A serine on a short helix, flanked by valine and leucine, marks this site on the FimD/PapC N-terminal domain-containing protein of Providencia hangzhouensis. The binder is a nanobody. Its poses and all changes in its binding come from a computational model that evaluates predicted interfaces, and none is measured.

Target sequence: MVGNNVTPGKYFLNLNVGDGFIRNVSIEFKQSNDKKVIACFTKEIVSLIPFNKDTQEKINLSKINDNECIHIDKYINNFSYNVDLSKLTLTLSIPQIYLNSIRLTLASENDWDDCISVL

Starting nanobody: QVQLQESGGGLVQAGSSLRLACAATGSISSFLKIGWYRQAPGKQRGMVAIIIGNWLKEYADSVKGRFTISRDNAKNTVYLQMNSLKPEDTATYYCHARDQVIERGEEEDLNYWGQGTQVTVSS

In silico complex, binder last:
């Protein structure tokens, strides 16, 4: 996903899903055995992504340890991400079929609590 | 700064319901975690129910099926609906929020605690 131009370590980046800004996150980039540097998507970070309910169930975060790096590409097709350190951004590319299709309105608690729609 | 204030505690009979509220003041953004902890006398403070990120909810085993956490973003308030209360639920209930920011070029974990609200369940 991320090329070799990111040094391993912790970064504080602006998380985006497509054009939608989510929030700042602390994320570690770890060396892979293939000389690639890979982002460690923790349970906390994955829970910020506005996945639809079917995708939330597929990932099943409640069975995943707090410090475990989640391989998002195991659960969804065509996942990728891009890091721009000059802008301090982490942008996720996620097909819309996995995301909520309705823009989130700020409202009372209900059966969904994501922040992004696809309109 | 962020301040958290709990309300809704009280003395009730076993089997009753209560709804706790945690109102947040100040500049509120998405917290990484927000929710409820409780501490009975002589025991350690323990997690009751939390919201992680935007959609993940976790509950202590002892309250699953009886307690429900929810969030009302318009009121900057997190609720704990407590049904089928038992004497073992007697405790001080605390609201907790966690965030991360960069201060002076370094990461800083911010932990906010409310002052607590007492829940007493008599048999």

Numbering is sequential along each chain, with no antibody scheme applied. Every substitution is in the nanobody, and each trial is compared with the parent, the best design so far.

## Trial 1: Serine at 55

Trp55, in CDR2, packs against target Val46, Ser47, Gln56 and Leu61 and hydrogen-bonds to the backbone of target Ser47 and Ile49. How does p.Trp55Ser fare?

Prediction: It ranks far worse, with no reliable pose. Serine is probably too small to fill the indole ring's space or reach its partners.

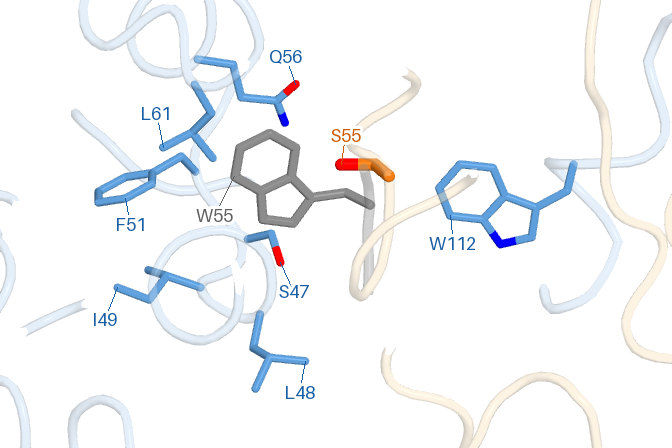
The site of p.Trp55Ser near Ser47, Ile49, Gln56 and Leu61, with the old side chain gray, the new one orange and target residues blue. Each close-up shows one of several predicted models, with close polar atoms joined by dashes; the description keeps to bonds found in a majority of the models.

## Trial 2: Aspartate at 55

What does p.Trp55Asp do in place of the same ring, which lies against target Val46 and Leu61?

Prediction: Predicted affinity falls sharply, and the model cannot place the nanobody with confidence. Aspartate likely suits this partly nonpolar surface poorly, and it cannot donate hydrogen bonds to backbone carbonyls.

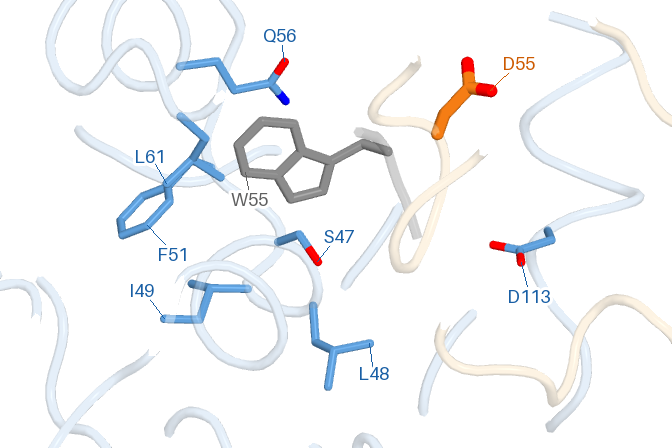
The site of p.Trp55Asp with target Ser47, Ile49, Gln56 and Leu61.

## Trial 3: Glutamate at 32

Leu32, in CDR1, rests against target Arg23. What follows from p.Leu32Glu?

Prediction: The variant comes out far behind in the prediction, without a dependable pose. Pairing with arginine looks plausible, but glutamate gives up nonpolar packing and may be repelled by nearby target Glu44.

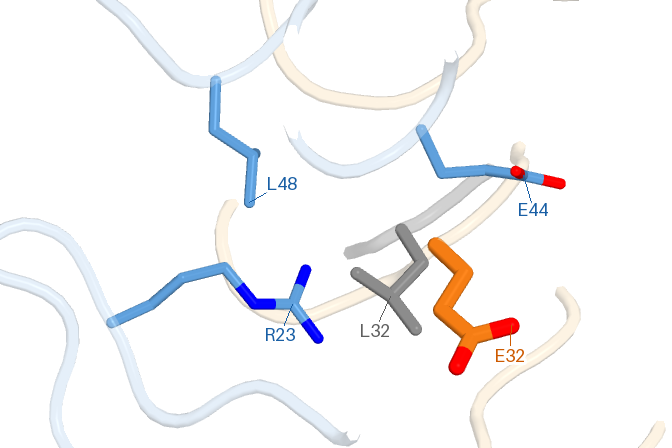
The site of p.Leu32Glu with target Arg23, Glu44 and Leu48.

## Trial 4: CDR2 and CDR3

Gly53 grazes target Ser47 and Leu48, Asn54 hydrogen-bonds to both, Trp55 packs beside them, and Asp99 forms a salt bridge with target Arg23. How does p.Gly53Gln + p.Asn54His + p.Trp55Gln + p.Asp99Trp compare?

Prediction: It ranks much lower, and its pose is uncertain. Losing Trp55 could be enough, but the effects cannot be separated.

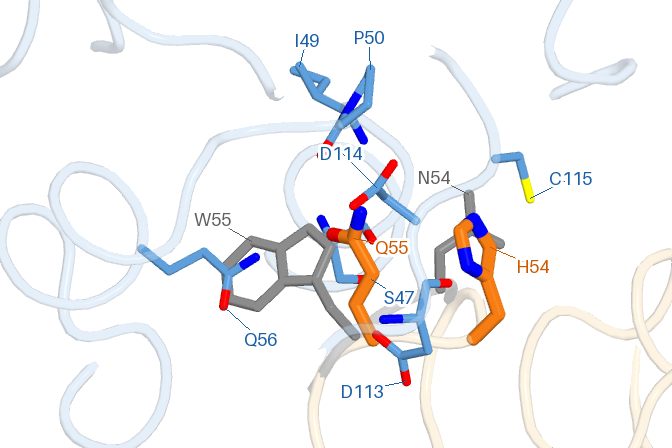
Substitutions p.Trp55Gln and p.Asn54His laid onto the parent's pose, near target Ser47, Ile49, Pro50 and Gln56.

## Trial 5: All three CDRs

Ser30 bonds through its backbone to target Arg23, and Leu56 packs against target Lys43 and Leu61. Lys33 brushes target Glu44, with which Arg98 forms a salt bridge. What is expected of p.Ser30Thr + p.Lys33Gln + p.Leu56Asp + p.Arg98Tyr?

Prediction: The set is predicted to diminish binding greatly, and no trustworthy pose emerges. Removing positive charge near Glu44 and replacing a packing leucine may both contribute.

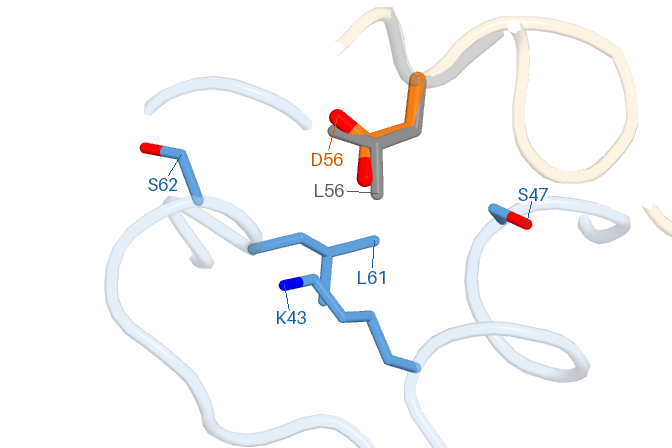
Substitution p.Leu56Asp laid onto the parent's pose, beside target Lys43, Ser47 and Leu61.

## Trial 6: Tyrosine at 55

Trp55 both packs against the target and bonds to the backbone of its Ser47 and Ile49. How does another aromatic residue do in p.Trp55Tyr?

Prediction: It ranks far worse. Tyrosine still meets target Ser47, Gln56 and Leu61, and binder Leu56 picks up target Ser62, but the Val46 contact and the hydrogen bonds disappear. The indole's particular shape and NH group seem to matter.

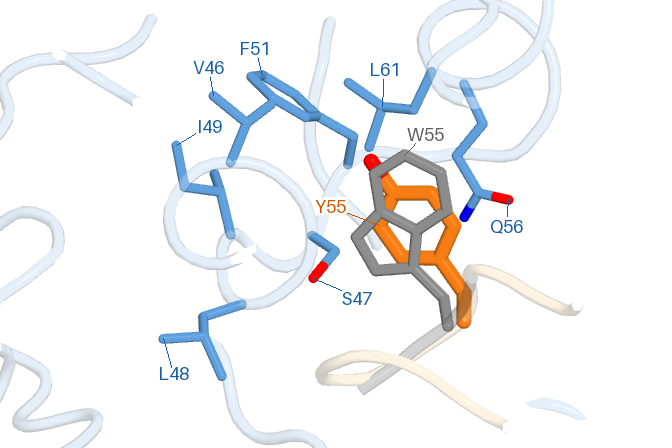
The site of p.Trp55Tyr with target Val46, Ser47, Ile49, Gln56 and Leu61.

## Trial 7: Leucine at 102

Ile102, in CDR3, leans on target Phe12, a strand residue. What does moving the side chain's branch point with p.Ile102Leu do?

Prediction: The variant ranks better and becomes the parent. Leucine packs against the same ring, so the contacts do not explain the gain.

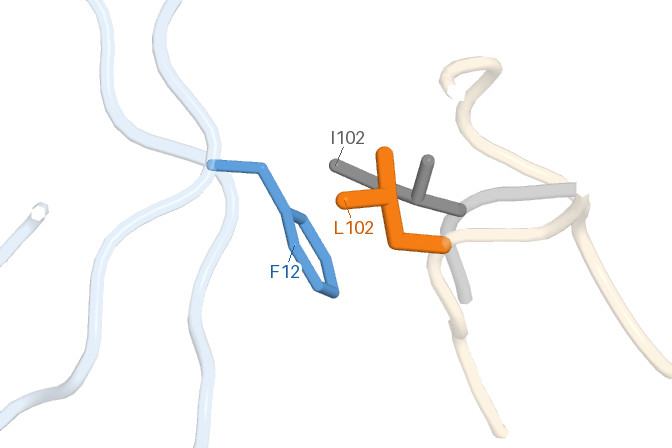
The site of p.Ile102Leu with target Phe12.

## Trial 8: Tyrosine at 52

Ile52, in CDR2, packs against target Glu44, and its backbone bonds to target Ser47. How does p.Ile52Tyr fare?

Prediction: Predicted affinity rises, and Tyr52 is carried forward. It keeps those contacts, adds packing on target Lys43 and hydrogen-bonds to target Asp66. The ring probably suits the nonpolar stems of Lys43 and Glu44 while delivering its hydroxyl to the aspartate.

The pose also shifts. Binder Trp55 gains target Phe51 and Ile59, both it and Leu56 leave target Leu61, and Asn54 trades packing on target Leu48 for another bond to Ser47.

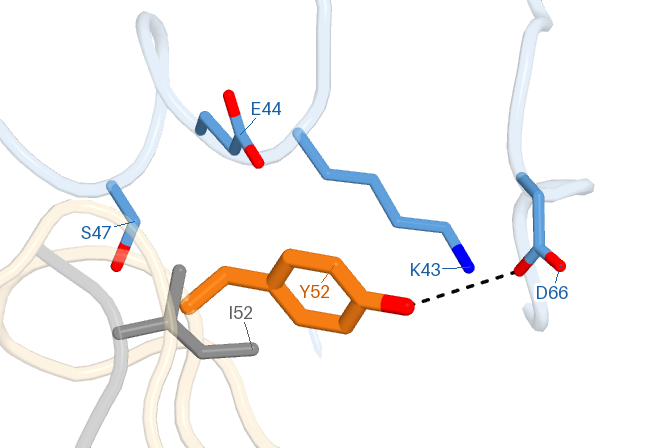
The site of p.Ile52Tyr with target Lys43, Glu44, Ser47 and Asp66.

## Trial 9: Glutamine at 55

Trp55 now lies against target Val46, Ser47, Phe51, Gln56, Ile59 and Trp112, still bonding to the target backbone. What happens with p.Trp55Gln?

Prediction: It comes out far behind in the prediction. Glutamine only skims Ser47, the pose moves, and the backbones of binder Tyr52, Asn54 and Leu56 lose bonds to that serine. A new salt bridge from binder Lys33 to target Asp66 does not compensate. Tryptophan apparently holds the whole loop in place.

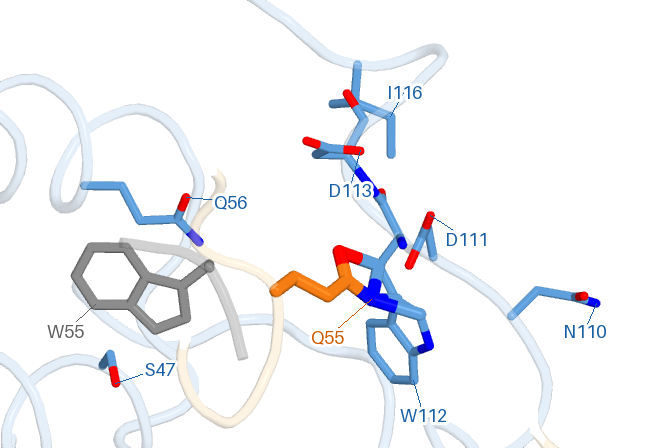
The site of p.Trp55Gln with target Ser47, Gln56 and Trp112.

## Trial 10: Glutamine at 52

Tyr52 packs against target Lys43 and Glu44 and bonds to target Ser47 and Asp66. Where does p.Tyr52Gln rank?

Prediction: Far lower than the parent. Glutamine makes only glancing contact, and in the shifted pose binder Trp55 loses target Ile59 and returns to Leu61. Since isoleucine also packs here, a substantial nonpolar body seems more important than hydrogen-bonding ability alone.

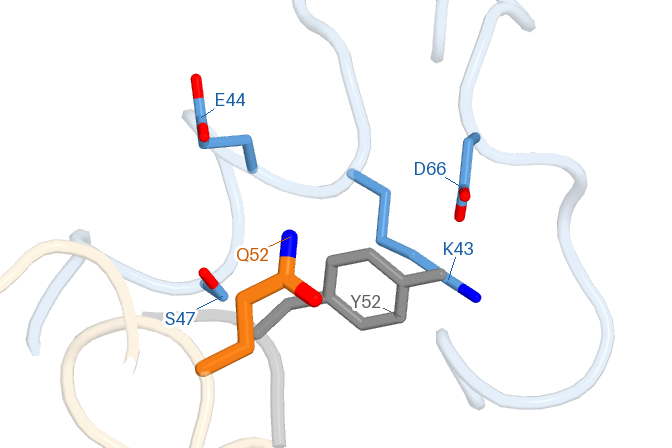
The site of p.Tyr52Gln with target Lys43, Glu44, Ser47 and Asp66.

## Trial 11: Isoleucine at 107

Glu107, in CDR3, touches target Phe12 and hydrogen-bonds to target Ser26. What is the effect of p.Glu107Ile?

Prediction: Predicted affinity holds about steady, and the parent stays. Isoleucine packs against both residues, perhaps offsetting the lost bond. Binder Trp55 also leaves target Trp112.

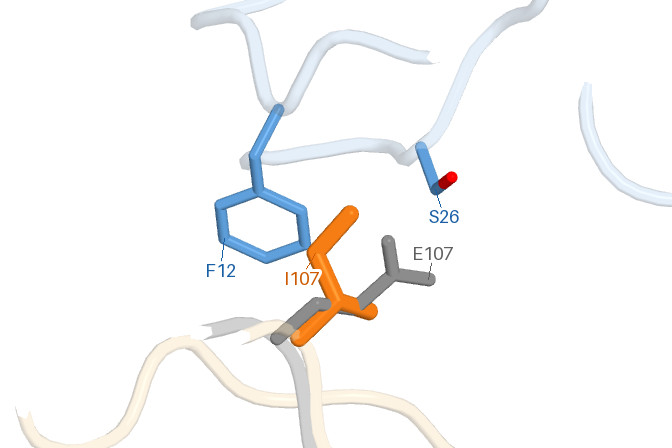
The site of p.Glu107Ile with target Phe12 and Ser26.

## Trial 12: Leucine at 54

Asn54 bonds through its backbone to target Ser47 and touches target Trp112. How does p.Asn54Leu compare?

Prediction: It ranks level with the parent and is not kept. Leucine retains the backbone-to-backbone bond, gives up the other bond to Ser47, and packs against target Leu48 and Pro50 instead of Trp112. The exchange appears roughly even.

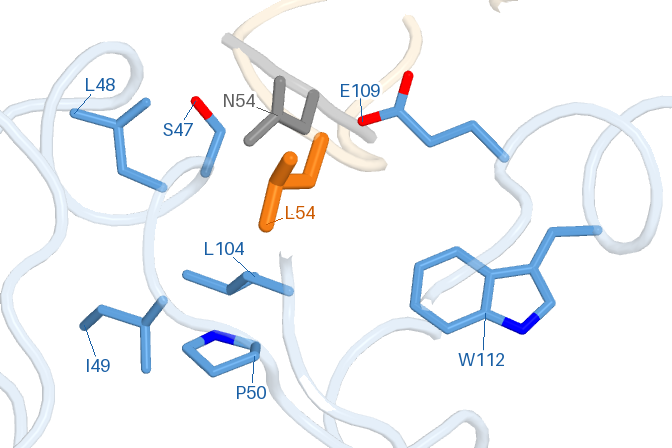
The site of p.Asn54Leu with target Ser47, Leu48, Pro50 and Trp112.

## Trial 13: Aspartate at 56

Leu56 lies along target Lys43, with its backbone bonded to target Ser47. What does p.Leu56Asp do on its own?

Prediction: It is predicted to diminish binding severely, leaving the pose unresolved. Leucine probably covers the lysine's hydrocarbon stem, which a short carboxylate cannot do despite its opposite charge.

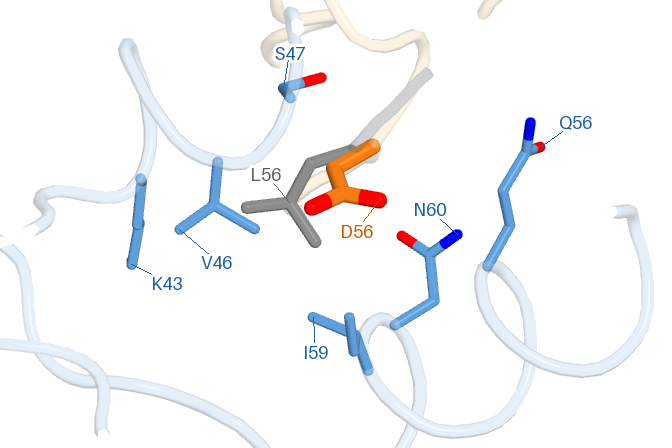
Substitution p.Leu56Asp laid onto the parent's pose, near target Lys43, Val46, Ser47 and Ile59.

## Trial 14: Glycine at 102

Leu102 packs against target Phe12. What follows when p.Leu102Gly removes the side chain?

Prediction: The rank hardly moves, and leucine stays. Glycine has no lasting target contact, binder Gln100 gains a bond to the backbone of target Ser26, and binder Trp55 leaves target Trp112. Packing from position 102 seems dispensable in this parent, despite the earlier gain.

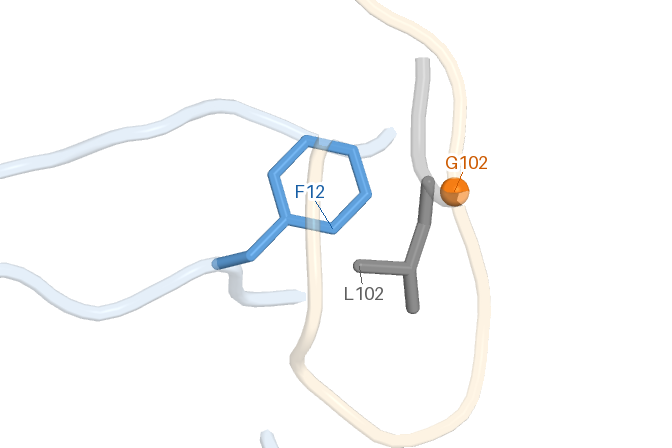
The site of p.Leu102Gly with target Phe12.

## Trial 15: Histidine at 102

How does a polar ring, introduced by p.Leu102His, compare with leucine against target Phe12?

Prediction: The two come out about even, so the parent is unchanged. Histidine keeps the packing and bonds to target Asn24, while binder Trp55 again loses target Trp112. The position appears tolerant.

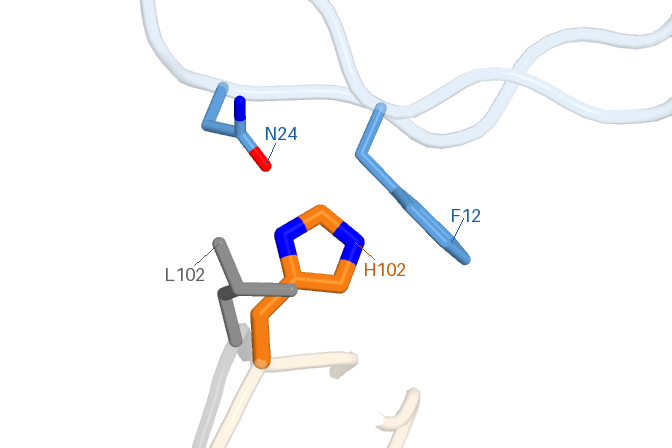
The site of p.Leu102His with target Phe12 and Asn24.

## Trial 16: Isoleucine at 57

Lys57, in CDR2, touches target Trp112, and its backbone bonds to target Asn60. How does p.Lys57Ile fare?

Prediction: It ranks about the same and is set aside. The backbone bond survives, while positions 55 and 57 both lose Trp112, suggesting that this target residue contributes little.

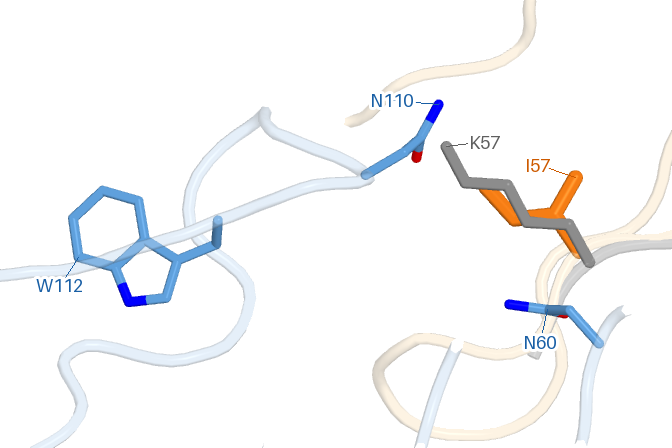
The site of p.Lys57Ile with target Asn60 and Trp112.

## Trial 17: CDR1 and CDR3

Leu32 packs against target Arg23 and Glu44, Arg98 pairs with Glu44, Asp99 pairs with Arg23, and Leu102 touches target Phe12. What is expected of p.Leu32Tyr + p.Arg98Lys + p.Asp99Trp + p.Leu102Phe?

Prediction: Predicted affinity falls steeply. The pose shifts, and neither Lys98 nor Trp99 keeps a stable contact. Tyr32 retains only Glu44, binder Gln100 loses its bond to Arg23, and Phe102 packs against target Phe12 and Ser26. The broken salt bridges are a likely cause, though no substitution is isolated.

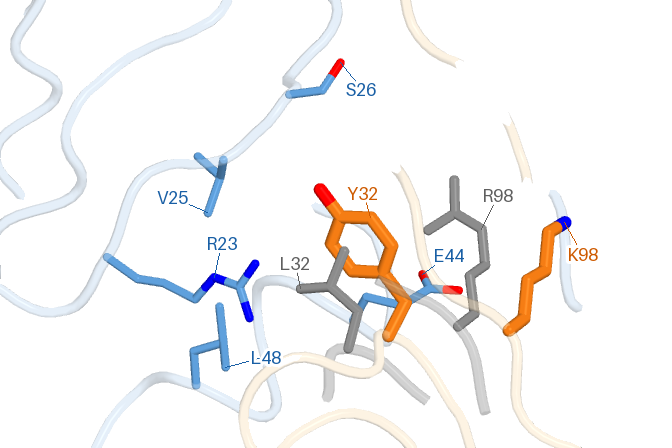
The sites of p.Leu32Tyr and p.Arg98Lys with target Arg23, Ser26, Glu44 and Leu48.

## Trial 18: Positions 33, 54, 57 and 107

Lys33 brushes target Glu44, Asn54 bonds to target Ser47, Lys57 bonds to target Asn60, and Glu107 meets target Phe12 and Ser26. How does p.Lys33Thr + p.Asn54Leu + p.Lys57Ile + p.Glu107Ile compare?

Prediction: The combination ranks higher and becomes the parent. Leu54 packs against target Leu48 and Pro50, and Ile107 against Phe12 and Ser26. Thr33 only grazes Glu44, and Ile57 has no persistent contact. The backbone of binder Gly53 gains a bond to Ser47 as those of Trp55 and Leu56 lose theirs.

Added nonpolar packing may help, but no single substitution earns the credit: three are neutral alone, and p.Lys33Thr is never tried separately.

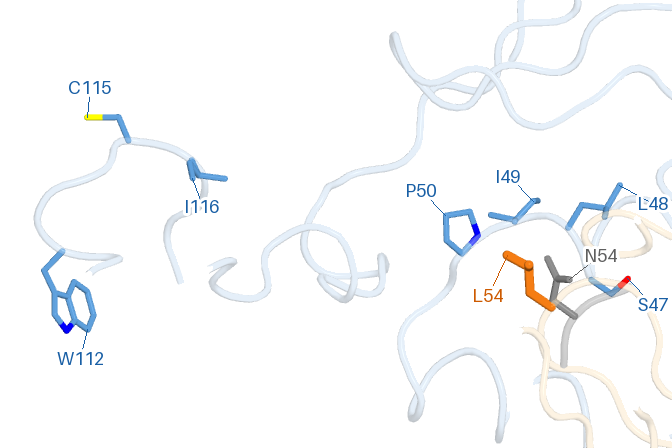
The site of p.Asn54Leu with target Ser47, Leu48, Ile49 and Pro50.

## What the predictions favor

The best design carries p.Lys33Thr + p.Ile52Tyr + p.Asn54Leu + p.Lys57Ile + p.Ile102Leu + p.Glu107Ile. It ranks far better than the start, with a confidently predicted interface.

Its sequence: QVQLQESGGGLVQAGSSLRLACAATGSISSFLTIGWYRQAPGKQRGMVAIIYGLWLIEYADSVKGRFTISRDNAKNTVYLQMNSLKPEDTATYYCHARDQVLERGEIEDLNYWGQGTQVTVSS

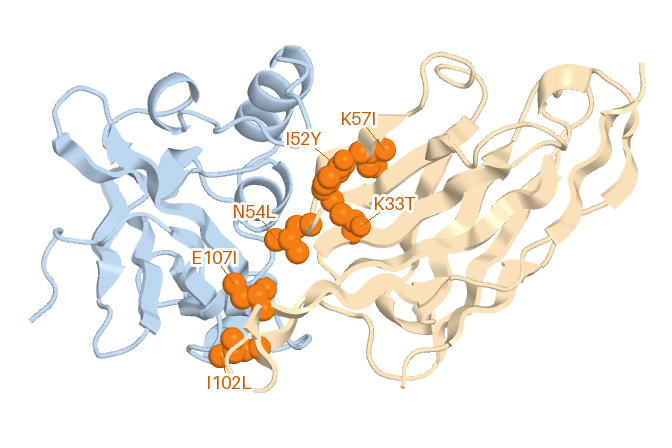
The whole final complex, with the target pale blue, the nanobody pale orange and side chains that differ from the start as orange spheres.

The predictions favor a CDR2 that fits closely against the helix bearing target Ser47. Position 55 calls for tryptophan, which combines broad packing with bonds to the target backbone. Tyrosine is preferred at 52, lying along target Lys43 and Glu44 and reaching Asp66. Leucine suits 56 and 32, where it covers the stems of charged target residues.

Binder Arg98 and Asp99 are worth keeping for their salt bridges to target Glu44 and Arg23, although they are only ever changed in groups. Positions 54, 57, 102 and 107 allow more freedom, and the best design has nonpolar side chains at each.

The changes to avoid are replacing Trp55, even with tyrosine, putting glutamine at 52, and exchanging Leu32 or Leu56 for an acid merely because a positive target residue is close.